The starting design is a 94-residue minibinder that lays two helices against its target, a DUF2513 domain-containing protein.

Target: MKLNHDCVRSVLLYLEEEMGLRSVLFASEIELEEYEMNDILYTVEKLSEAGFLNCISASDLNRTDYSIRSITWIGHQFLDNIRDENVFKEVKTTVFEKVGSASLLILSELTREFIMKKLGL

Starting binder: GTVIIGPSIKPEKSDNDVLRDFLYDLYERVDENDYELLSAILGLIRSFIGLYRESPDPDLVKTETLPDGTVLEVTPAYDKDGNPSARLIIHLNN

Folding the sequences together gives this model.
């Protein structure tokens, strides 16, 4: 499956809004009508692997699920950088034009560089 | 081993609500940072709930042995009010 960058941003925004301190939310409980559950599950898995989410697998033999405990410190930094729709749109456009696709870590680095450039740093 | 009679598996509770309630009980009994153990327990309980709700069987047993020798067992049980529940037994490798 390919990672959907719009789904990444949507999942992080959803979790920020829905989760409190010491909350537990299962990835299968995420309600985003724009995305199929398999895209949401894949997005959560990759966010966890990238260190942006703290998850415990809740999968069994018949289905995949994740217990989401928190957005990590690095995950919050990434979310803050992509929160602005115009910034995120610009970074996605750059990825599409230059390489066609990028990993979460590349997307995160490009977003940081884009923001630094706009600030004159 | 450690024995936990988990929360009720009432028809009106979703599988995830039952699992969430189990998780909170587990955090008082096992290291909340033992991700391998917690993951194995969640997977085993989820599998048990699905099978038991589909076709209740008083002899249903789900077991798993972890790489470190820990054995997990889930069987049908009843809570203090007589509601269907699950008994989780954790047999730690000494």

On binder helix 1, Asn16, Leu19 and Arg20 gather around the target's Phe26, while Leu23 and Tyr24 cover its Val24. Binder helix 2 runs along target residues 54 to 58, and the binder's Arg46 forms a salt bridge with target Asp65. All structures and binding outcomes here are computed, not measured. Each trial is compared with the parent, the best design so far, and every swap is on the binder.

Trial 1 makes p.Leu19Gln, p.Glu32Gln and p.Leu42Tyr. Leu19 rests on target Phe26 and Leu42 on Ala58, while the Glu32 backbone hydrogen-bonds to Arg69. With these swaps, the predicted association deteriorates. No reliable pose emerges; a polar amide and a bulky ring may be poor substitutes for the leucines.

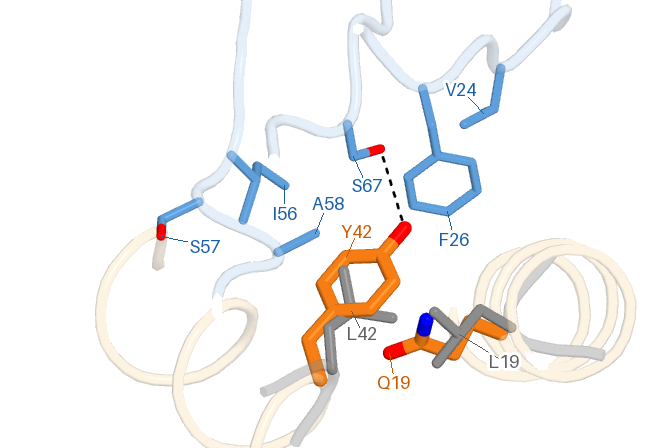
Binder swaps p.Leu42Tyr and p.Leu19Gln near target Phe26, Ile56 and Ala58, with old side chains gray, new ones orange and target residues blue. Here and below, any dashes link polar atoms that lie close in one sampled model; the discussion ignores those that don't recur across predictions.

Trial 2 combines p.Asp15Val, p.Asn16Met and p.Tyr27Arg. Asp15 pairs with target Arg63, Asn16 hydrogen-bonds to Ser28 and lies against Phe26 and Glu29, and Tyr27 grazes Val24, Ile56 and Arg69. The model expects binding to fall sharply. The pose is uncertain, but valine and methionine cannot keep those polar links, and the new arginine might repel target Arg69.

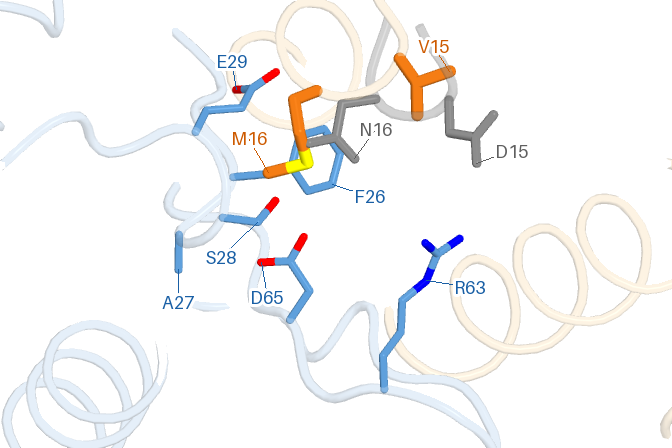
Swaps p.Asn16Met and p.Asp15Val, overlaid on the parent's pose, near target Phe26, Ser28, Glu29 and Arg63.

Trial 3 pairs p.Asp15Asn with p.Arg20Leu. Asp15 bridges to target Arg63; Arg20 bridges to Glu29, leans on Phe26 and hydrogen-bonds to the Val24 backbone. The binder is predicted to bind far worse, and it finds no dependable placement. Both salt bridges become impossible, and leucine also lacks arginine's hydrogen-bond donors.

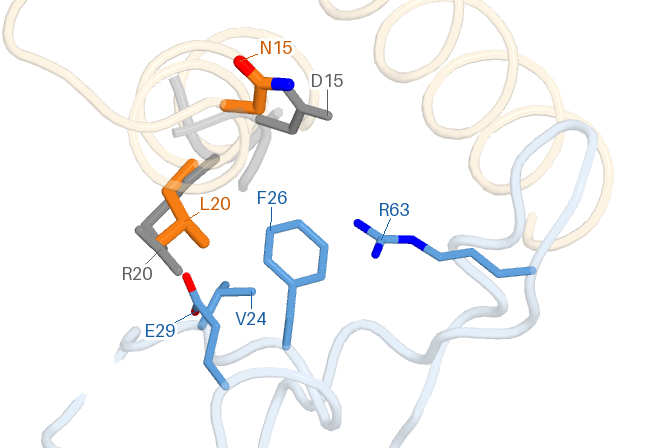
Swaps p.Arg20Leu and p.Asp15Asn near target Val24, Phe26, Glu29 and Arg63.

Trial 4 brings p.Leu19Met, p.Arg20Tyr and p.Tyr27Ala. Leu19 and Arg20 share target Phe26, Arg20 also holds Glu29 and the Val24 backbone, and Tyr27 makes only glancing contact. Computed affinity is greatly decreased relative to the parent, with no trustworthy pose. Tyrosine could pack against a ring but offers Glu29 no positive charge, which is one plausible cause.

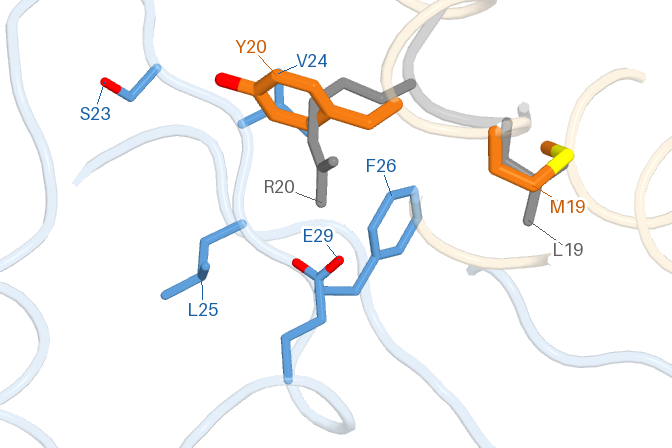
Swaps p.Arg20Tyr and p.Leu19Met, overlaid on the parent's pose, near target Val24, Phe26 and Glu29.

In trial 5 the binder is changed by p.Gly6Glu, p.Gly43Ser and p.Glu64Lys. Gly43 brushes target Ser59 and Asp60; the other two sit in strands without lasting target contact. What follows for predicted binding is enhancement, and this variant becomes the parent. Ser43 still only skims the target. Elsewhere, binder Glu32 gains a salt bridge to Arg69, and binder Tyr35 loses a hydrogen bond to Asn54. Serine may steady helix 2 better than flexible glycine, but no single swap can be credited.

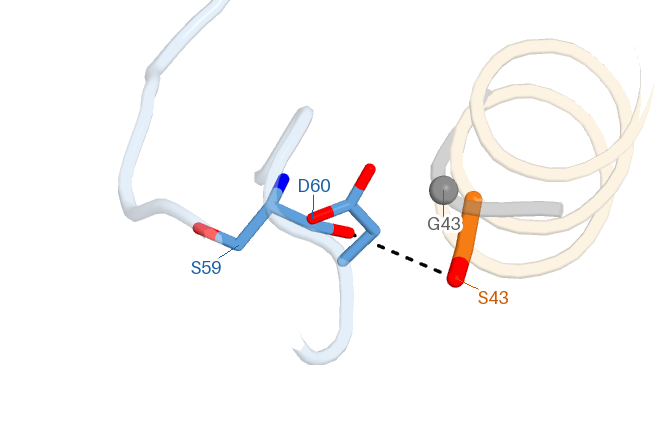
Swap p.Gly43Ser beside target Ser59 and Asp60.

Trial 6 makes p.Asn16Phe, p.Tyr35Met and p.Ser43Lys. Asn16 bonds to target Ser28, Tyr35 lies on Ile56 and bonds to Arg69, and Ser43 skims Ser59 and Asp60. Incorporating these is expected to reduce affinity severely. The model cannot settle on a pose. Phenylalanine and methionine give up the hydrogen bonds, suggesting that hydrophobic packing alone does not serve these sites.

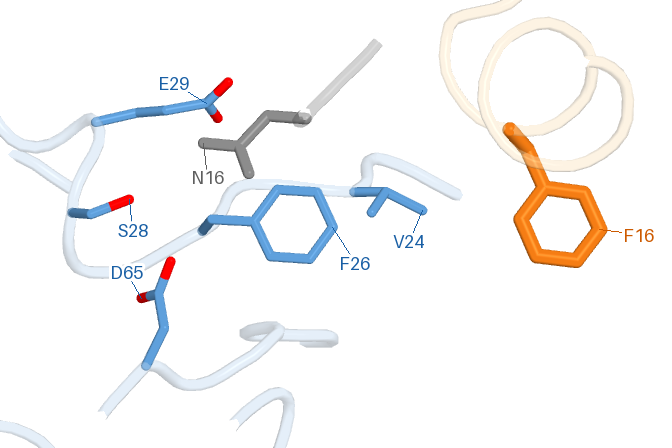
Swap p.Asn16Phe, overlaid on the parent's pose, near target Phe26, Ser28 and Glu29.

Trial 7 makes p.Tyr27Gln, p.Tyr35Lys and p.Ile41Thr. Tyr27 now rests against target Arg69, Tyr35 contacts Ile56 and Arg69, and Ile41 has no stable contact. With these swaps, the modelled association improves, and all are carried forward. Gln27 hydrogen-bonds to Arg69. Lys35 keeps the Ile56 packing and bonds to Asn54 and the Cys55 backbone, while Thr41 stays off the target. Binder Tyr24 gains a bond to the Val24 backbone, though Glu32 loses its salt bridge. Flexible side chains with polar tips may suit this edge, with lysine supplying both a hydrocarbon stem and a donor.

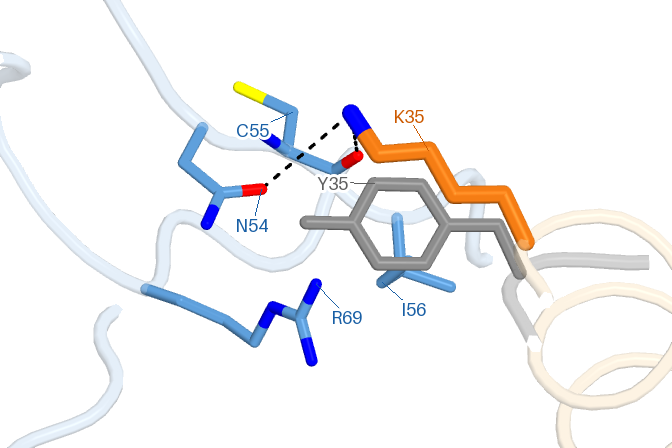
Swap p.Tyr35Lys near target Asn54, Cys55, Ile56 and Arg69.

Trial 8 pairs p.Leu23Gly with p.Leu42Lys. Leu23 covers target Val24 and Arg69, and Leu42 sits on Ala58. The model expects binding to fall steeply, and offers no convincing pose. Glycine probably leaves a gap and loosens helix 1, while lysine brings charge to a nonpolar contact.

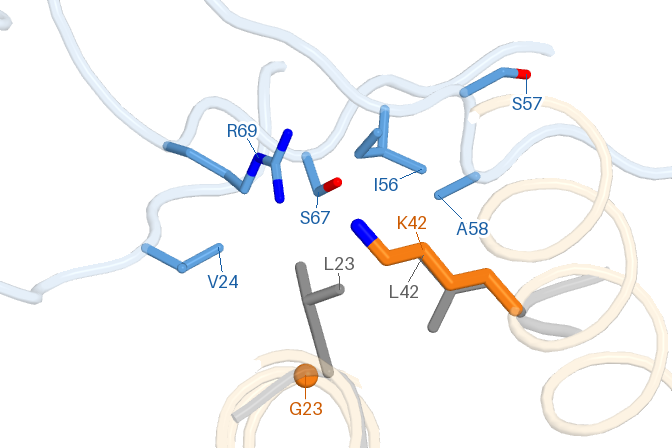
Swaps p.Leu42Lys and p.Leu23Gly, overlaid on the parent's pose, near target Val24, Ala58 and Arg69.

Trial 9 combines p.Glu28Leu, p.Ser39Leu and p.Leu42Phe. Glu28 forms a salt bridge with target Arg22, Ser39 sits against Ser57, and Leu42 against Ala58. The variant is predicted to bind much worse. Leu28 merely packs against Arg22, Leu39 meets Ile56, and Phe42 reaches Phe26 as well as Ala58. Binder Tyr24 leaves Val24 for Arg22, and Lys35 loses its Cys55 bond. The added bulk may nudge the helices out of place, costing more than the new packing returns.

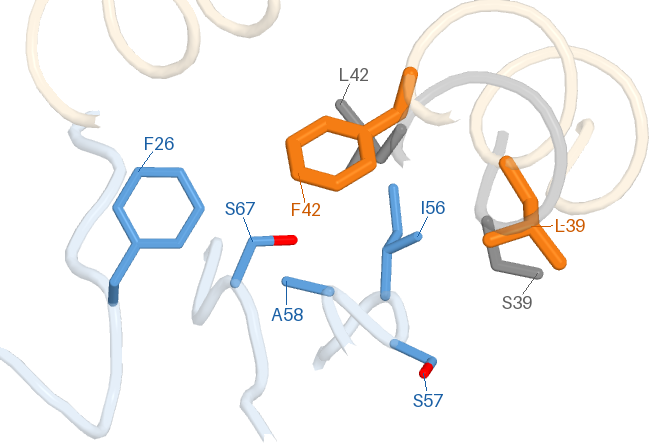
Swaps p.Leu42Phe and p.Ser39Leu near target Phe26, Ile56, Ser57 and Ala58.

Trial 10 makes p.Asp15Asn, p.Leu23Ser and p.Leu42Met. Asp15 now only grazes target Arg63, Leu23 spans Val24 and Arg69, and Leu42 meets Ala58. Predicted affinity is far below the parent's. Asn15 has no lasting contact, Ser23 keeps only Val24, and Met42 turns to Phe26. Binder Glu32 regains its Arg69 bridge, but Tyr24 and Gln27 lose their hydrogen bonds and Ser39 leaves Ser57. The leucines' shape may be what holds these neighbours in position.

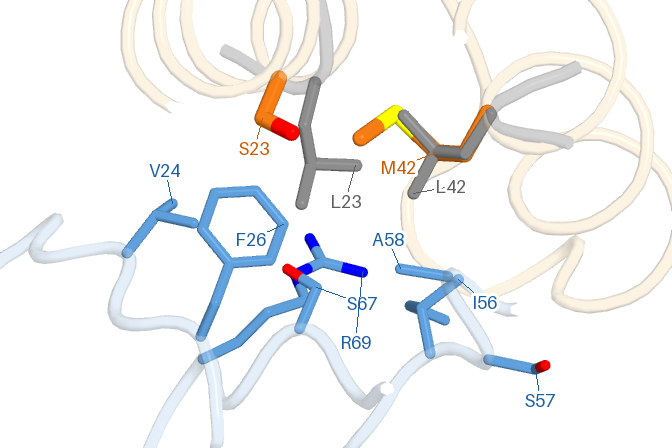
Swaps p.Leu42Met and p.Leu23Ser near target Val24, Phe26, Ala58 and Arg69.

In trial 11 the binder is changed by p.Pro7Gln, in strand 1, and p.Glu54Lys, in helix 2. Neither old residue has a steady target contact. What follows is enhancement of predicted binding, and this becomes the parent. The new residues also stay clear of the target, so contacts do not explain the gain.

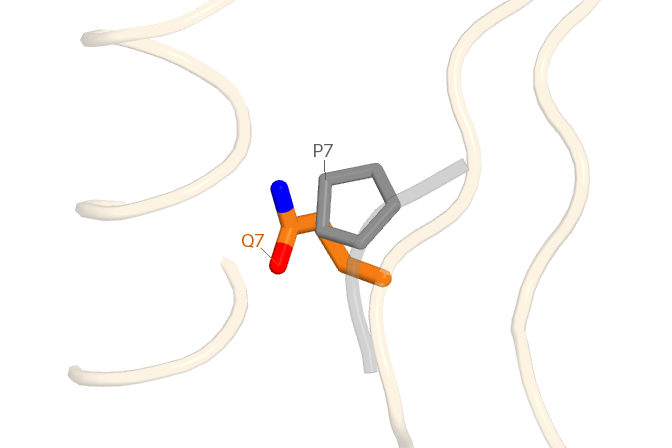
Swap p.Pro7Gln, with no target residue close enough to draw.

Trial 12 pairs p.Arg20Leu with p.Lys35Glu. Arg20 engages target Val24, Phe26 and Glu29; Lys35 lies on Ile56 and bonds to the Cys55 backbone. Incorporating these is expected to cut affinity drastically. No credible pose remains. Leucine cannot pair with Glu29, and glutamate cannot donate a hydrogen bond to a backbone carbonyl, so both helices likely lose a hold.

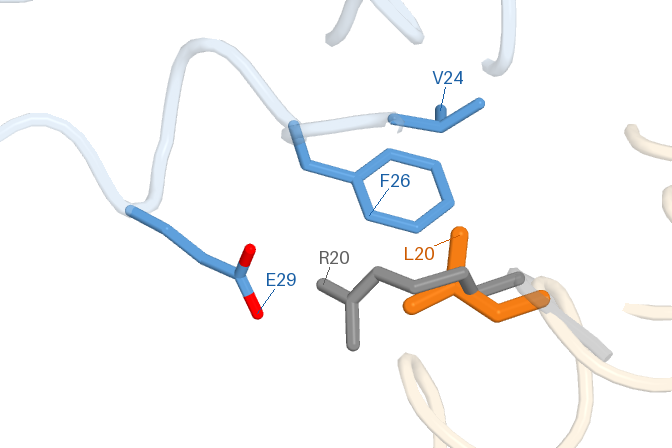
Swap p.Arg20Leu near target Val24, Phe26 and Glu29.

Trial 13 combines p.Asp15Asn, p.Arg20Ile and p.Leu38Phe. Asp15 brushes target Arg63, Arg20 ties Val24, Phe26 and Glu29 together, and Leu38 rests on Ile56. With these swaps, the predicted association deteriorates badly, leaving the pose unresolved. Isoleucine lacks arginine's reach and charge, and phenylalanine may crowd Ile56.

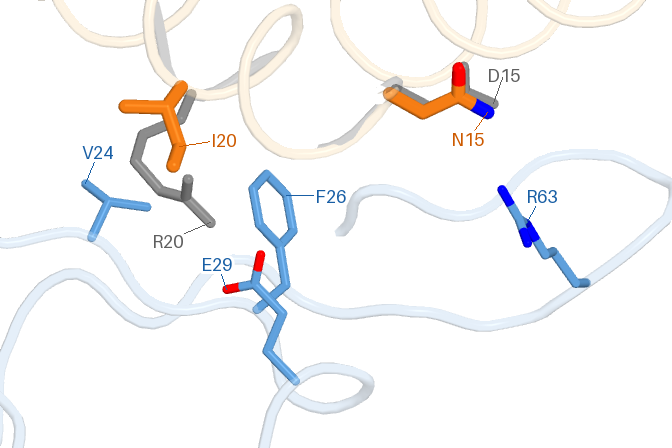
Swaps p.Arg20Ile and p.Asp15Asn, overlaid on the parent's pose, near target Val24, Phe26, Glu29 and Arg63.

Trial 14 makes p.Lys10Glu, in a loop, and p.Asp25Glu, in helix 1. Neither old residue holds a target contact. The model expects binding to stay about level, and the parent stands. Neither glutamate engages the target, which probably explains why even a charge reversal matters little.

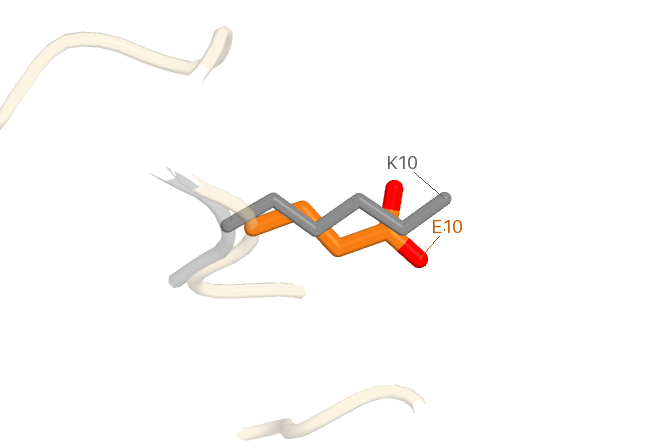
Swap p.Lys10Glu, with no target residue close enough to draw.

Trial 15 makes p.Tyr24Phe, p.Gln27Tyr and p.Ser39Leu. Tyr24 packs against target Val24 and bonds to its backbone, Gln27 bonds to Arg69, and Ser39 adjoins Ser57. The binder is predicted to bind far worse, with no well-defined pose. Tyrosine at 27 was tolerated in earlier parents, so suspicion falls more on the missing hydroxyl at 24 or the bulk at 39.

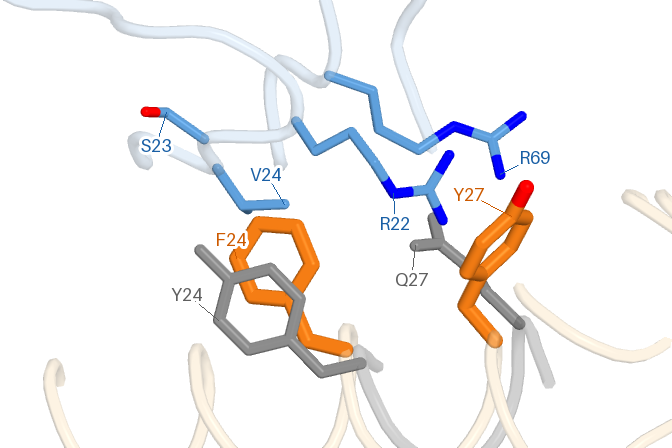
Swaps p.Tyr24Phe and p.Gln27Tyr, overlaid on the parent's pose, near target Arg22, Val24 and Arg69.

Trial 16 brings p.Tyr24Val, p.Gln27Asp and p.Leu38Ser. The old residues contact target Val24, Arg69 and Ile56, respectively. Computed affinity drops far below the parent's, and the placement is unreliable. Each side chain gets shorter, so the binder may no longer reach these partners, even though aspartate complements Arg69 in charge.

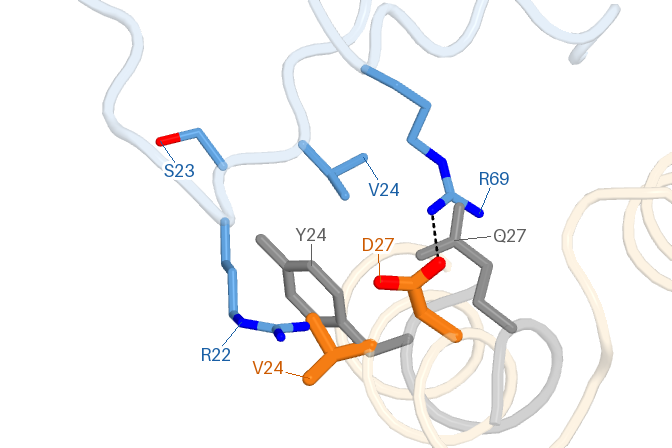
Swaps p.Tyr24Val and p.Gln27Asp near target Arg22, Val24 and Arg69.

In trial 17 the binder is changed by p.Leu19Val, p.Arg20Asn and p.Leu38Phe. Leu19 and Arg20 flank target Phe26, Arg20 also bonds to Glu29 and Val24, and Leu38 covers Ile56. What follows is a large predicted impairment, without a secure pose. Asparagine is polar but short and neutral, so it is unlikely to span arginine's partners; valine may also cover Phe26 less well.

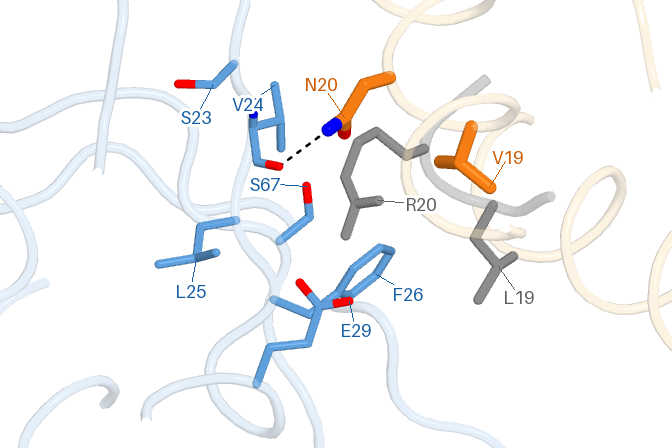
Swaps p.Arg20Asn and p.Leu19Val near target Val24, Phe26 and Glu29.

The best design overall comes from trial 11 and carries p.Gly6Glu, p.Pro7Gln, p.Tyr27Gln, p.Tyr35Lys, p.Ile41Thr, p.Gly43Ser, p.Glu54Lys and p.Glu64Lys. It is predicted to bind far better than the start, with a confidently modelled interface.

Final binder: GTVIIEQSIKPEKSDNDVLRDFLYDLQERVDENDKELLSATLSLIRSFIGLYRKSPDPDLVKTKTLPDGTVLEVTPAYDKDGNPSARLIIHLNN

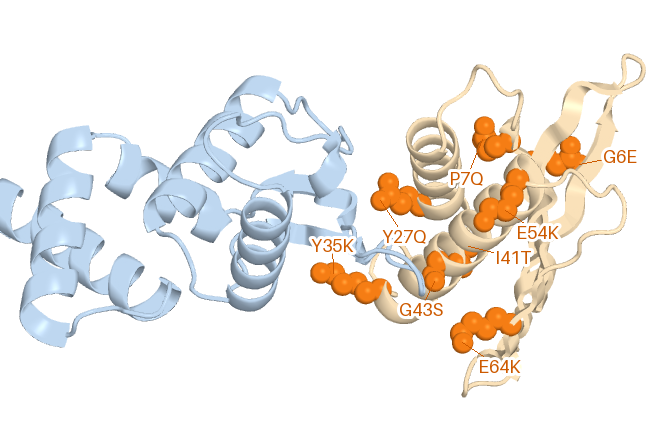
The final complex, with the target pale blue, the binder pale orange and side chains that differ from the start as orange spheres.

For this target, the predictions favor modest hydrophobic packing bordered by hydrogen bonds, though swaps always come in groups and each position's preference is an inference. On binder helix 1, they favor Arg20, whose length and charge serve target Val24, Phe26 and Glu29 at once; every variant replacing it is predicted to bind far worse. Around it, they favor a small amide at 16 for Ser28 and Glu29, leucines at 19 and 23 for Phe26 and Val24, tyrosine at 24 for the Val24 backbone, and glutamine at 27 for Arg69.

On binder helix 2, they favor lysine at 35 to reach the Cys55 backbone, leucines at 38 and 42, both on Ile56 in the final model, and small serines at 39 and 43, against Ser57 and bonded to the Ser59 backbone. Binder Arg46, never varied, keeps its links to Asp65 and the Ala58 backbone despite nearby Arg63. The changes to avoid, by these predictions, are hydrophobic replacements at 16 and 20, shrinking Leu23, crowding 38, 39 or 42, and negative charge at 35. Positions away from the target appear more forgiving and can contribute predicted gains.